Reading a nanobody interface with a bacterial hemerythrin-like protein

The target is a bacterial hemerythrin-like domain-containing protein: MAIVAWNEAFVTGVVTIDQQHRQLFDILNRLHDKSLNAHSDRTDLQASLDRLDQYARFHFTEEERLMEAGRYPDLELHRQSHERFRQKLAELKQLAEEGDLREAFAASLSFLLEFLVRHVQQEDRLYVPWVGRG

The starting binder is a nanobody (VHH): QVQLVESGGGLVQPGRSLRLSCAASGYTGEILYMAWYRQAPGKQRELVASILINGGTNYADSVKGRFTISRDNGKNTVYLQMNSLKPEDTAVYYCNVNFGGYWGQGTQVTVSS

Computed backbone of the complex, before any changes:
Amino acid sequence: MAIVAWNEAFVTGVVTIDQQHRQLFDILNRLHDKSLNAHSDRTDLQASLDRLDQYARFHFTEEERLMEAGRYPDLELHRQSHERFRQKLAELKQLAEEGDLREAFAASLSFLLEFLVRHVQQEDRLYVPWVGRG
Amino acid sequence: QVQLVESGGGLVQPGRSLRLSCAASGYTGEILYMAWYRQAPGKQRELVASILINGGTNYADSVKGRFTISRDNGKNTVYLQMNSLKPEDTAVYYCNVNFGGYWGQGTQVTVSS
Repeated sequence: MAIVAWNEAFVTGVVTIDQQHRQLFDILNRLHDKSLNAHSDRTDLQASLDRLDQYARFHFTEEERLMEAGRYPDLELHRQSHERFRQKLAELKQLAEEGDLREAFAASLSFLLEFLVRHVQQEDRLYVPWVGRG
Repeated sequence: QVQLVESGGGLVQPGRSLRLSCAASGYTGEILYMAWYRQAPGKQRELVASILINGGTNYADSVKGRFTISRDNGKNTVYLQMNSLKPEDTAVYYCNVNFGGYWGQGTQVTVSS
């Protein structure tokens, strides 16, 4: 069962971006399953955060390329949002190494939830009319 | 601090209905996600239903068509309408907001003939 299901509220209409956003839902669902499992350990959380890091590097590069090619006027604000994500992810990785494990799971899930709702659903829609305008 | 208070549980016969409520207090941010989980004795806690701030809902297959989740954003309260209850629905039901690390005491639902 997916804890947050993909739905029309997340669709941008940019096929490659929608495919990448669907991957984020998989990362979230797997992280949530690990968080409910009493046997999950720091390695499980660290692996999820590493996958998220790899995803973000690829996904943000693709988004910024599309925004730049389309001359999206708020590209710099969007890049700042991506940088805040990277900073928060670094904090979560440190918490996963050194902090309370259950707190680290909860903080990671809350962060991804906010990213889905604030960034994916809302901010990523703003550049869509500019994609392909050249 | 964040407090979650579940209510509305009870002992009911199969086929009957219950309505669960959960009030969230002390939360300082926007509540983007609310959910009901349940845990039966000796089992892992499982997600039952969830609702996003945009209204999107999701349900476990075992409750789909029988349970309905709803939320009142003005009261930071989530509800679970549970119809056609089965013995398999027997569990302690917990709510959660934004995947936080805080859990209440839960509310017991017992479905027994």

The site includes the target's N-terminal stretch from Met1 to Phe10, a patch around His32 and Leu36, and a helical surface from Arg102 to Gln121. Hydrophobic side chains such as Ile3, Val4, Leu113 and Val117 lie alongside charged ones such as Glu103, Glu114 and Arg118. Residues are numbered sequentially along each chain, with no antibody numbering scheme. Every structure here is computed, and every effect on binding is judged from those models rather than measured.

What happens when E30D shortens an acidic side chain in the binder's CDR1, where Glu30 forms a salt bridge with target Arg118? The modelled interface holds steady. Asp30 makes the same bridge, so the arginine appears to be within reach of either length. The starting design remains the running best.

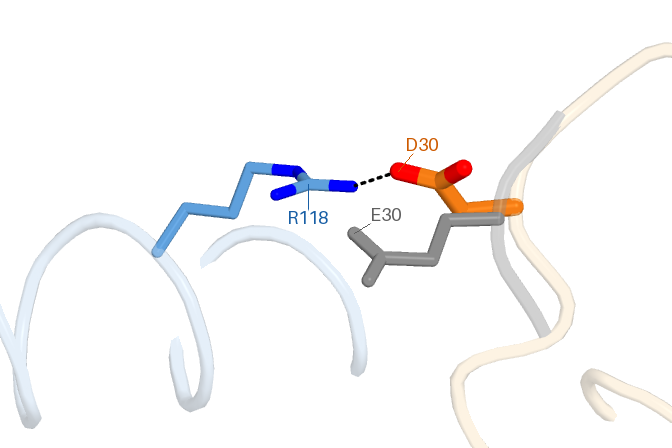
The E30D swap beside target Arg118, with the old side chain in gray, the new one in orange and target residues in blue. Each close-up shows one of several predicted models, with close polar atoms joined by dashes; the text goes by what most predictions agree on, which may be fewer bonds.

How does G101F fare in CDR3, where Gly101 only grazes target Ala106? The modelled interface improves. Phe101 packs against target Arg102 and Glu103, although binder Leu52 loses its packing on target Val4, and binder Asn54 its packing on target Gln121. Charged side chains have nonpolar stems, and the ring probably gains by covering surface that glycine leaves unused. This mutant becomes the running best, and G101F is carried forward.

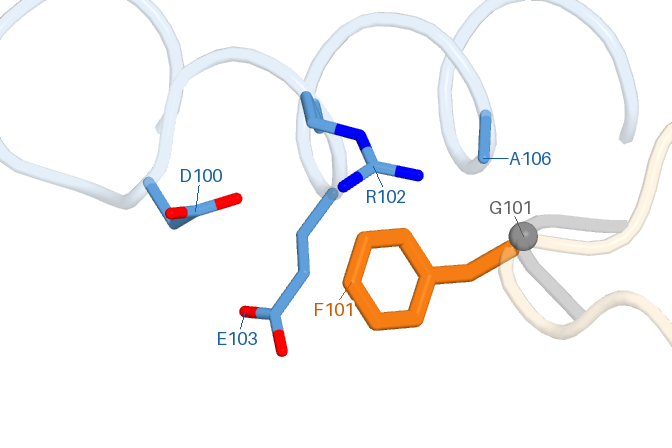
The G101F swap with target Asp100, Arg102, Glu103 and Ala106.

Binder Tyr59, in CDR2, just brushes target Met1. What does removing its hydroxyl with Y59F do? There is no appreciable change in the modelled interface. Phe59 meets Met1 just as lightly, suggesting that the hydroxyl contributes little, and the swap is not kept.

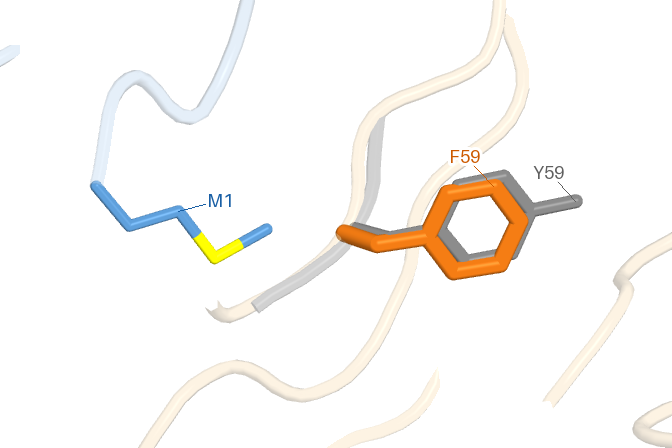
The Y59F swap near target Met1.

And if Y59L replaces that lightly touching ring with an aliphatic side chain? The mutant is about level with the running best, which stays in place. Leu59 also skims Met1. Elsewhere, binder Leu52 regains target Val4 while binder Gln44 loses target Leu36, with no evident net effect. The ring itself seems dispensable.

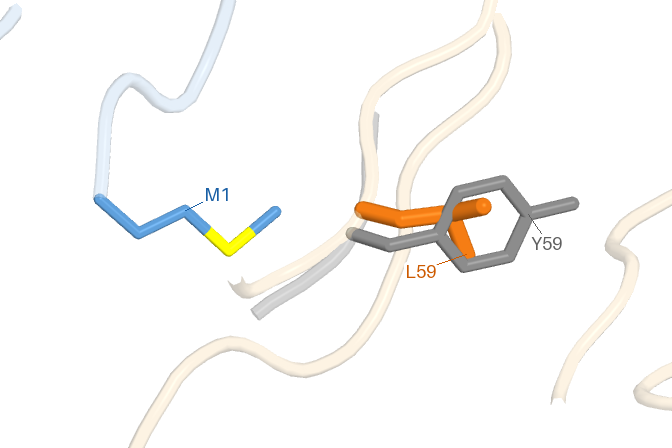
The Y59L swap near target Met1.

Ser50, in the binder's CDR2, hydrogen-bonds to the backbone of target Ile3. What follows from S50P, which removes the hydroxyl? The modelled interface is essentially unchanged, and serine stays. Pro50 packs on Ile3, and binder Leu52 picks up target Val4. Meanwhile binder Tyr33 loses both its hydrogen bond to the Ile3 backbone and its packing on Val4, and binder Gln44 leaves target Leu36. Compact nonpolar packing may make up for the lost polar contacts.

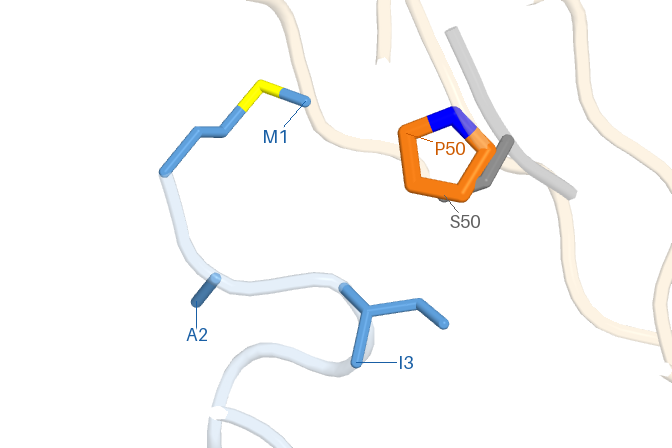
The S50P swap with target Met1, Ala2 and Ile3.

How does S50R compare, putting a long, charged side chain in place of the serine that bonds to Ile3? The modelled interface deteriorates sharply, and the swap is dropped. Arg50 both hydrogen-bonds to the Ile3 backbone and packs on that residue. Binder Tyr33 and Gln44 lose the same contacts as with proline, so those losses cannot explain the difference. More plausibly, arginine's bulk and charge are hard to accommodate against the target's hydrophobic N-terminus.

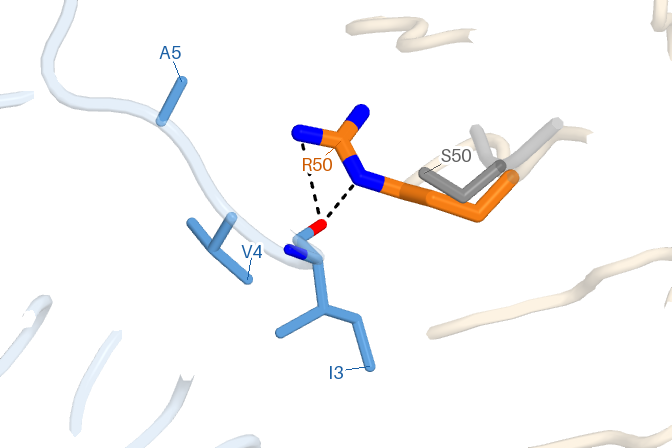
The S50R swap with target Ile3, Val4 and Ala5.

In CDR1, binder Leu32 rests against target Leu113, Glu114 and Val117. What is the effect of the smaller, more polar side chain of L32T? The modelled interface deteriorates. Thr32 keeps only a faint contact with Leu113, and binder Gln44 comes away from target Leu36. Threonine probably lacks the reach and nonpolar surface to cover this part of the helix, so leucine stays.

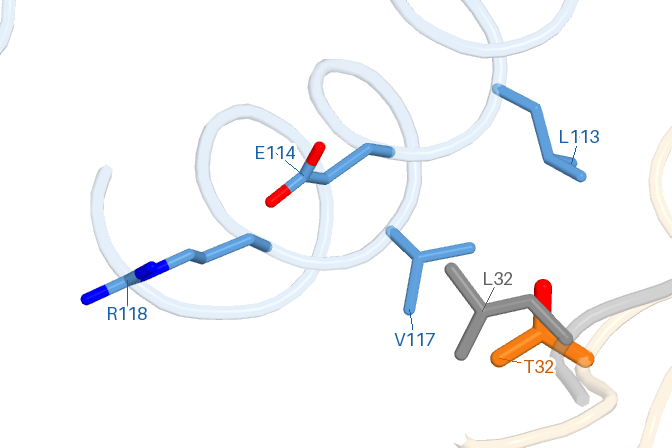
The L32T swap with target Leu113, Glu114, Val117 and Arg118.

What about Y59V, a small branched residue in place of the binder tyrosine that grazes target Met1? It makes no real difference to the modelled interface and is not kept. Val59 has the same marginal contact. With phenylalanine, leucine and valine all tolerated, this position appears to lie at the fringe of the site.

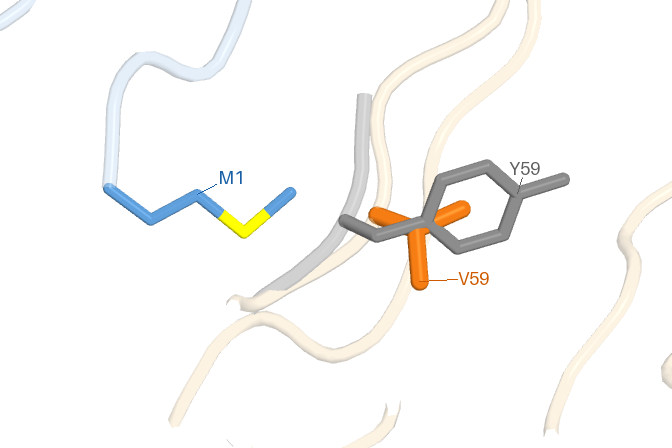
The Y59V swap near target Met1.

E30G removes the binder side chain that pairs with target Arg118. How does the model respond? The interface stays about as good as that of the running best, which keeps its glutamate. Gly30 has no persistent contact with the target. The salt bridge therefore seems to add little, perhaps because water competes well for exposed charges.

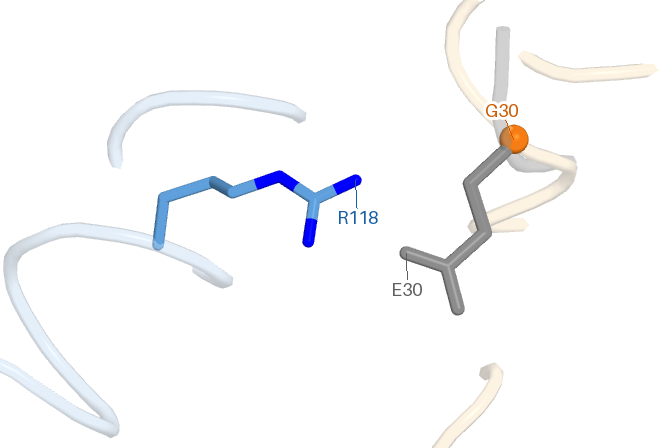
The E30G swap beside target Arg118.

Binder Leu32 packs on target Leu113 and Val117, and also on the acidic Glu114. What does a positive charge do here, with L32R? The modelled interface deteriorates, and the nanobody adopts a different pose. Arg32 forms a salt bridge with target Glu103 and packs on Ala106, Ala107 and Ser110, farther back along the helix. As with threonine, giving up leucine's hydrophobic fit is the likely cost, and the new contacts do not repay it. The swap is set aside.

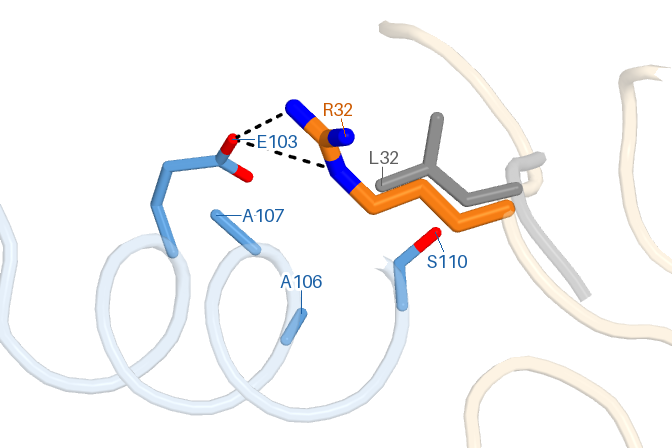
The L32R swap with target Glu103, Ala106, Ala107 and Ser110, the old binder overlaid on the new pose.

Asn98, in the binder's CDR3, packs on target Leu113 and makes a backbone hydrogen bond with target Ser110. How does N98H turn out? This mutant's modelled interface deteriorates, so asparagine stays. His98 retains Leu113 but not the hydrogen bond. Binder Leu32, Gln44 and Leu52 also lose their packing on target Leu113, Leu36 and Phe10, respectively. Such scattered losses suggest that the larger ring disturbs how the nanobody sits.

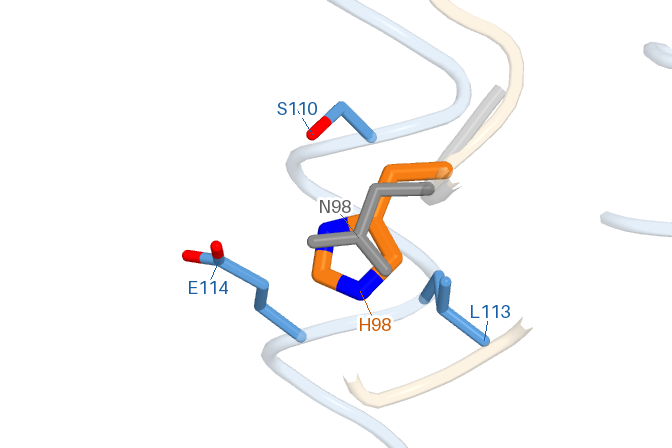
The N98H swap with target Ser110, Leu113 and Glu114.

In the running best, CDR2's Leu52 packs on target Phe10. What comes of L52I, which keeps the size and moves the branch point? Here the modelled interface improves. Ile52 packs on target Val4 and Val117 instead, linking the N-terminal stretch to the helix. Since the two side chains are similarly hydrophobic, a better match of shape is the likely reason. L52I joins G101F in the new running best.

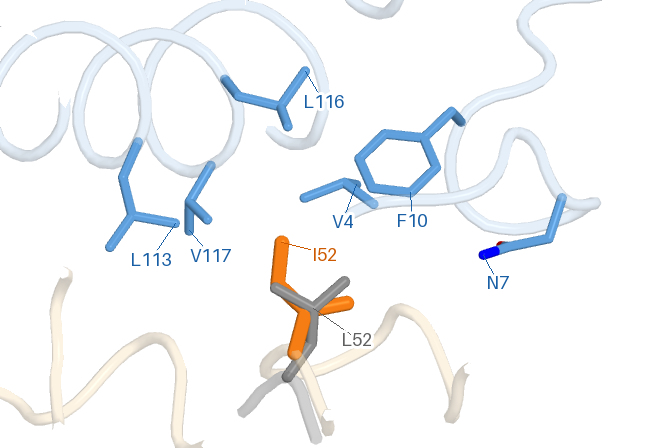
The L52I swap with target Val4, Asn7, Phe10, Leu113, Leu116 and Val117.

Next door, binder Ile53 lies against target Val117. What does I53H do? The modelled interface neither gains nor loses appreciably, and the swap is not adopted. His53 finds no lasting partner on the target, and binder Ile52 loses Val117 as well. Packing on Val117 from this loop appears to be optional.

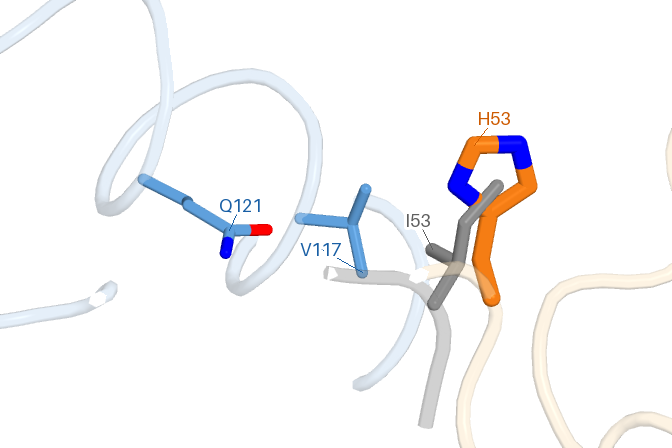
The I53H swap with target Val117 and Gln121.

Gly55, also in the binder's CDR2, has no consistent contact with the target. What results from G55R? The modelled interface deteriorates, and glycine stays. Arg55 only brushes target Ala9, which does not explain the decline. One possibility is that the loop relies on a backbone conformation that glycine adopts more easily.

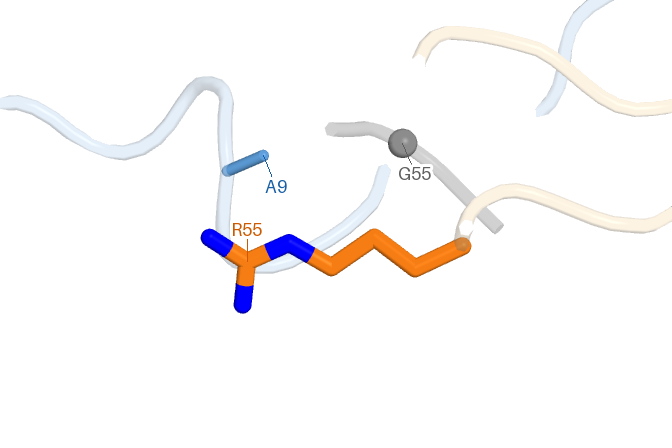
The G55R swap near target Ala9, the old binder overlaid on the new pose.

What if N98W puts a large aromatic side chain where binder Asn98 meets target Ser110 and Leu113? The modelled interface deteriorates severely, and the mutant is discarded. Trp98 packs on target Glu103, Ala106, Ala107 and Ser110 and hydrogen-bonds to Ser110, which binder Phe99 now touches too. But position 98 leaves Leu113, binder Leu32 loses target Val117, and binder Tyr33 loses its hold on the Ile3 backbone and its packing on Val4. Together with histidine, this suggests that bulk here displaces the binder from its hydrophobic contacts.

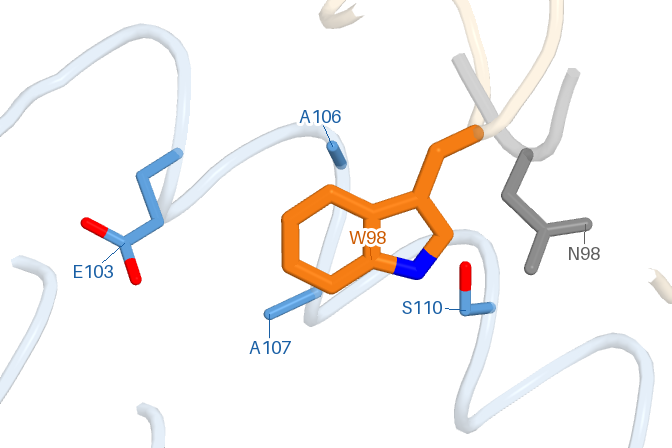
The N98W swap with target Glu103, Ala106, Ala107 and Ser110, the old binder overlaid on the new pose.

How does I53D fare, placing an acid where binder Ile53 packs on target Val117? The modelled interface deteriorates by a wide margin, so isoleucine stays. Asp53 makes a salt bridge with target Arg118, while binder Tyr33 loses its hydrogen bond to the Ile3 backbone and binder Asn98 loses target Leu113. Histidine gives up Val117 without harm, so the charge is the likelier culprit. It may be costly to shield from water here, or its pairing with Arg118 may pull the binder out of position.

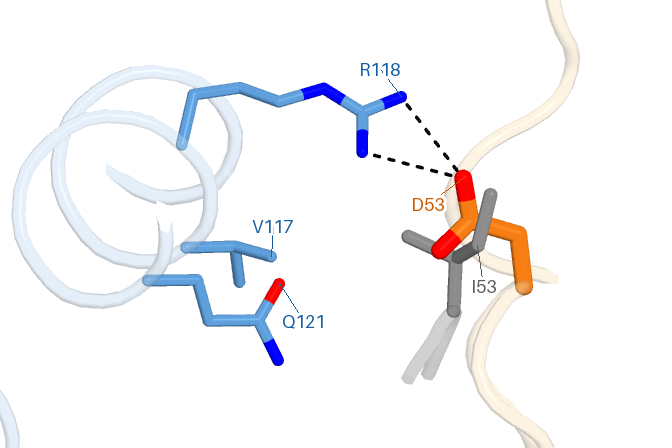
The I53D swap with target Val117, Arg118 and Gln121.

Binder Ile52 sits against target Val4 and Val117. What does the aromatic swap I52Y bring? A steep deterioration in the modelled interface follows, and the running best stands. Tyr52 keeps Val4 but loses Val117. That loss is harmless in the I53H mutant, so the contacts alone do not account for the result. A space that accepts leucine and favors isoleucine may be too tight for a rigid ring with a polar tip.

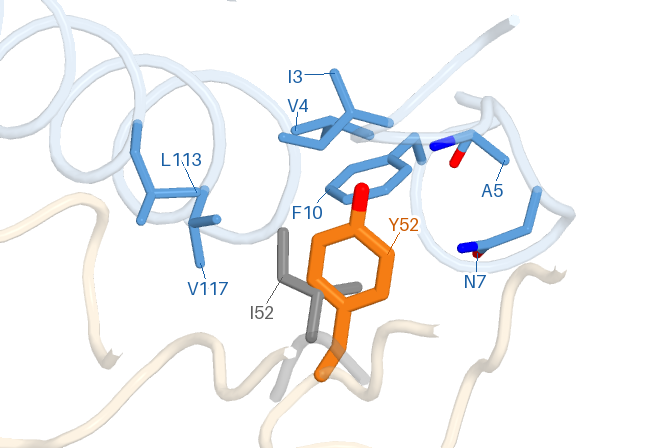
The I52Y swap with target Ile3, Val4, Ala5, Asn7, Phe10, Leu113 and Val117.

Tyr33, in the binder's CDR1, hydrogen-bonds to the backbone of target Ile3 and packs on Ile3, Val4 and Leu113. How does Y33L compare? With this swap the modelled interface improves. Leu33 keeps the same packing partners without the hydrogen bond. Binder Ser50 now packs on Ile3 and binder Phe99 reaches target Leu28, while binder Asn98 loses its backbone hydrogen bond with target Ser110. The smaller side chain probably lets the hydrophobic surfaces settle together, outweighing the lost bonds. The mutant becomes the running best.

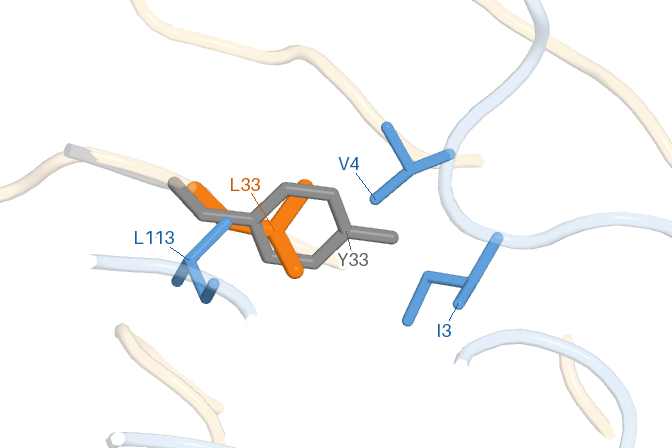
The Y33L swap with target Ile3, Val4 and Leu113.

The best design overall is Y33L+L52I+G101F. Its modelled interface is far better than the starting one and is predicted with confidence, though whether it really binds is unknown. Its sequence is: QVQLVESGGGLVQPGRSLRLSCAASGYTGEILLMAWYRQAPGKQRELVASIIINGGTNYADSVKGRFTISRDNGKNTVYLQMNSLKPEDTAVYYCNVNFGFYWGQGTQVTVSS

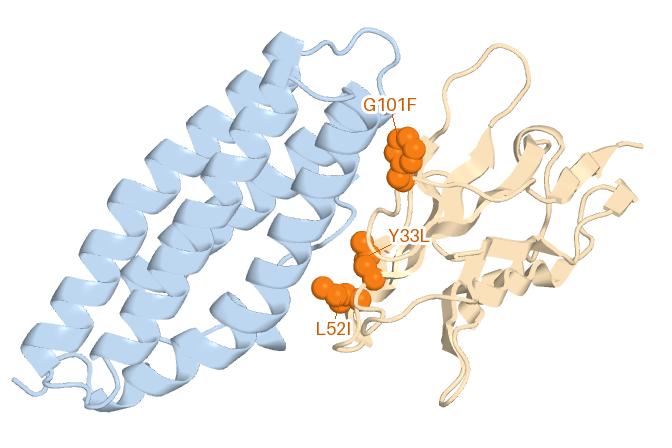
The whole final complex, with the target in pale blue, the binder in pale orange and the side chains that differ from the start as orange spheres.

For this target, the predictions favor well-fitted hydrophobic side chains over added charge. In the binder, that means leucine at 32 against target Leu113, Glu114 and Val117, leucine at 33 against Ile3, Val4 and Leu113, and isoleucine at 52 against Val4. Phenylalanine at 101 extends the interface over target Arg102, Glu103 and Ala106. Binder Phe99 packs among target Ile3, Leu28, His32, Leu109 and Leu113, and framework Tyr37 and Leu47 meet His32, though these positions are untested.

The models also favor compact residues in the binder, with serine or proline at 50, asparagine at 98 and glycine at 55, while positions 30 and 59 tolerate every swap tried. They disfavor arginine at 32, 50 or 55, threonine at 32, aspartate at 53, tyrosine at 52, and histidine or tryptophan at 98. On this surface, a new salt bridge or hydrogen bond is not expected to make up for a disturbed hydrophobic fit.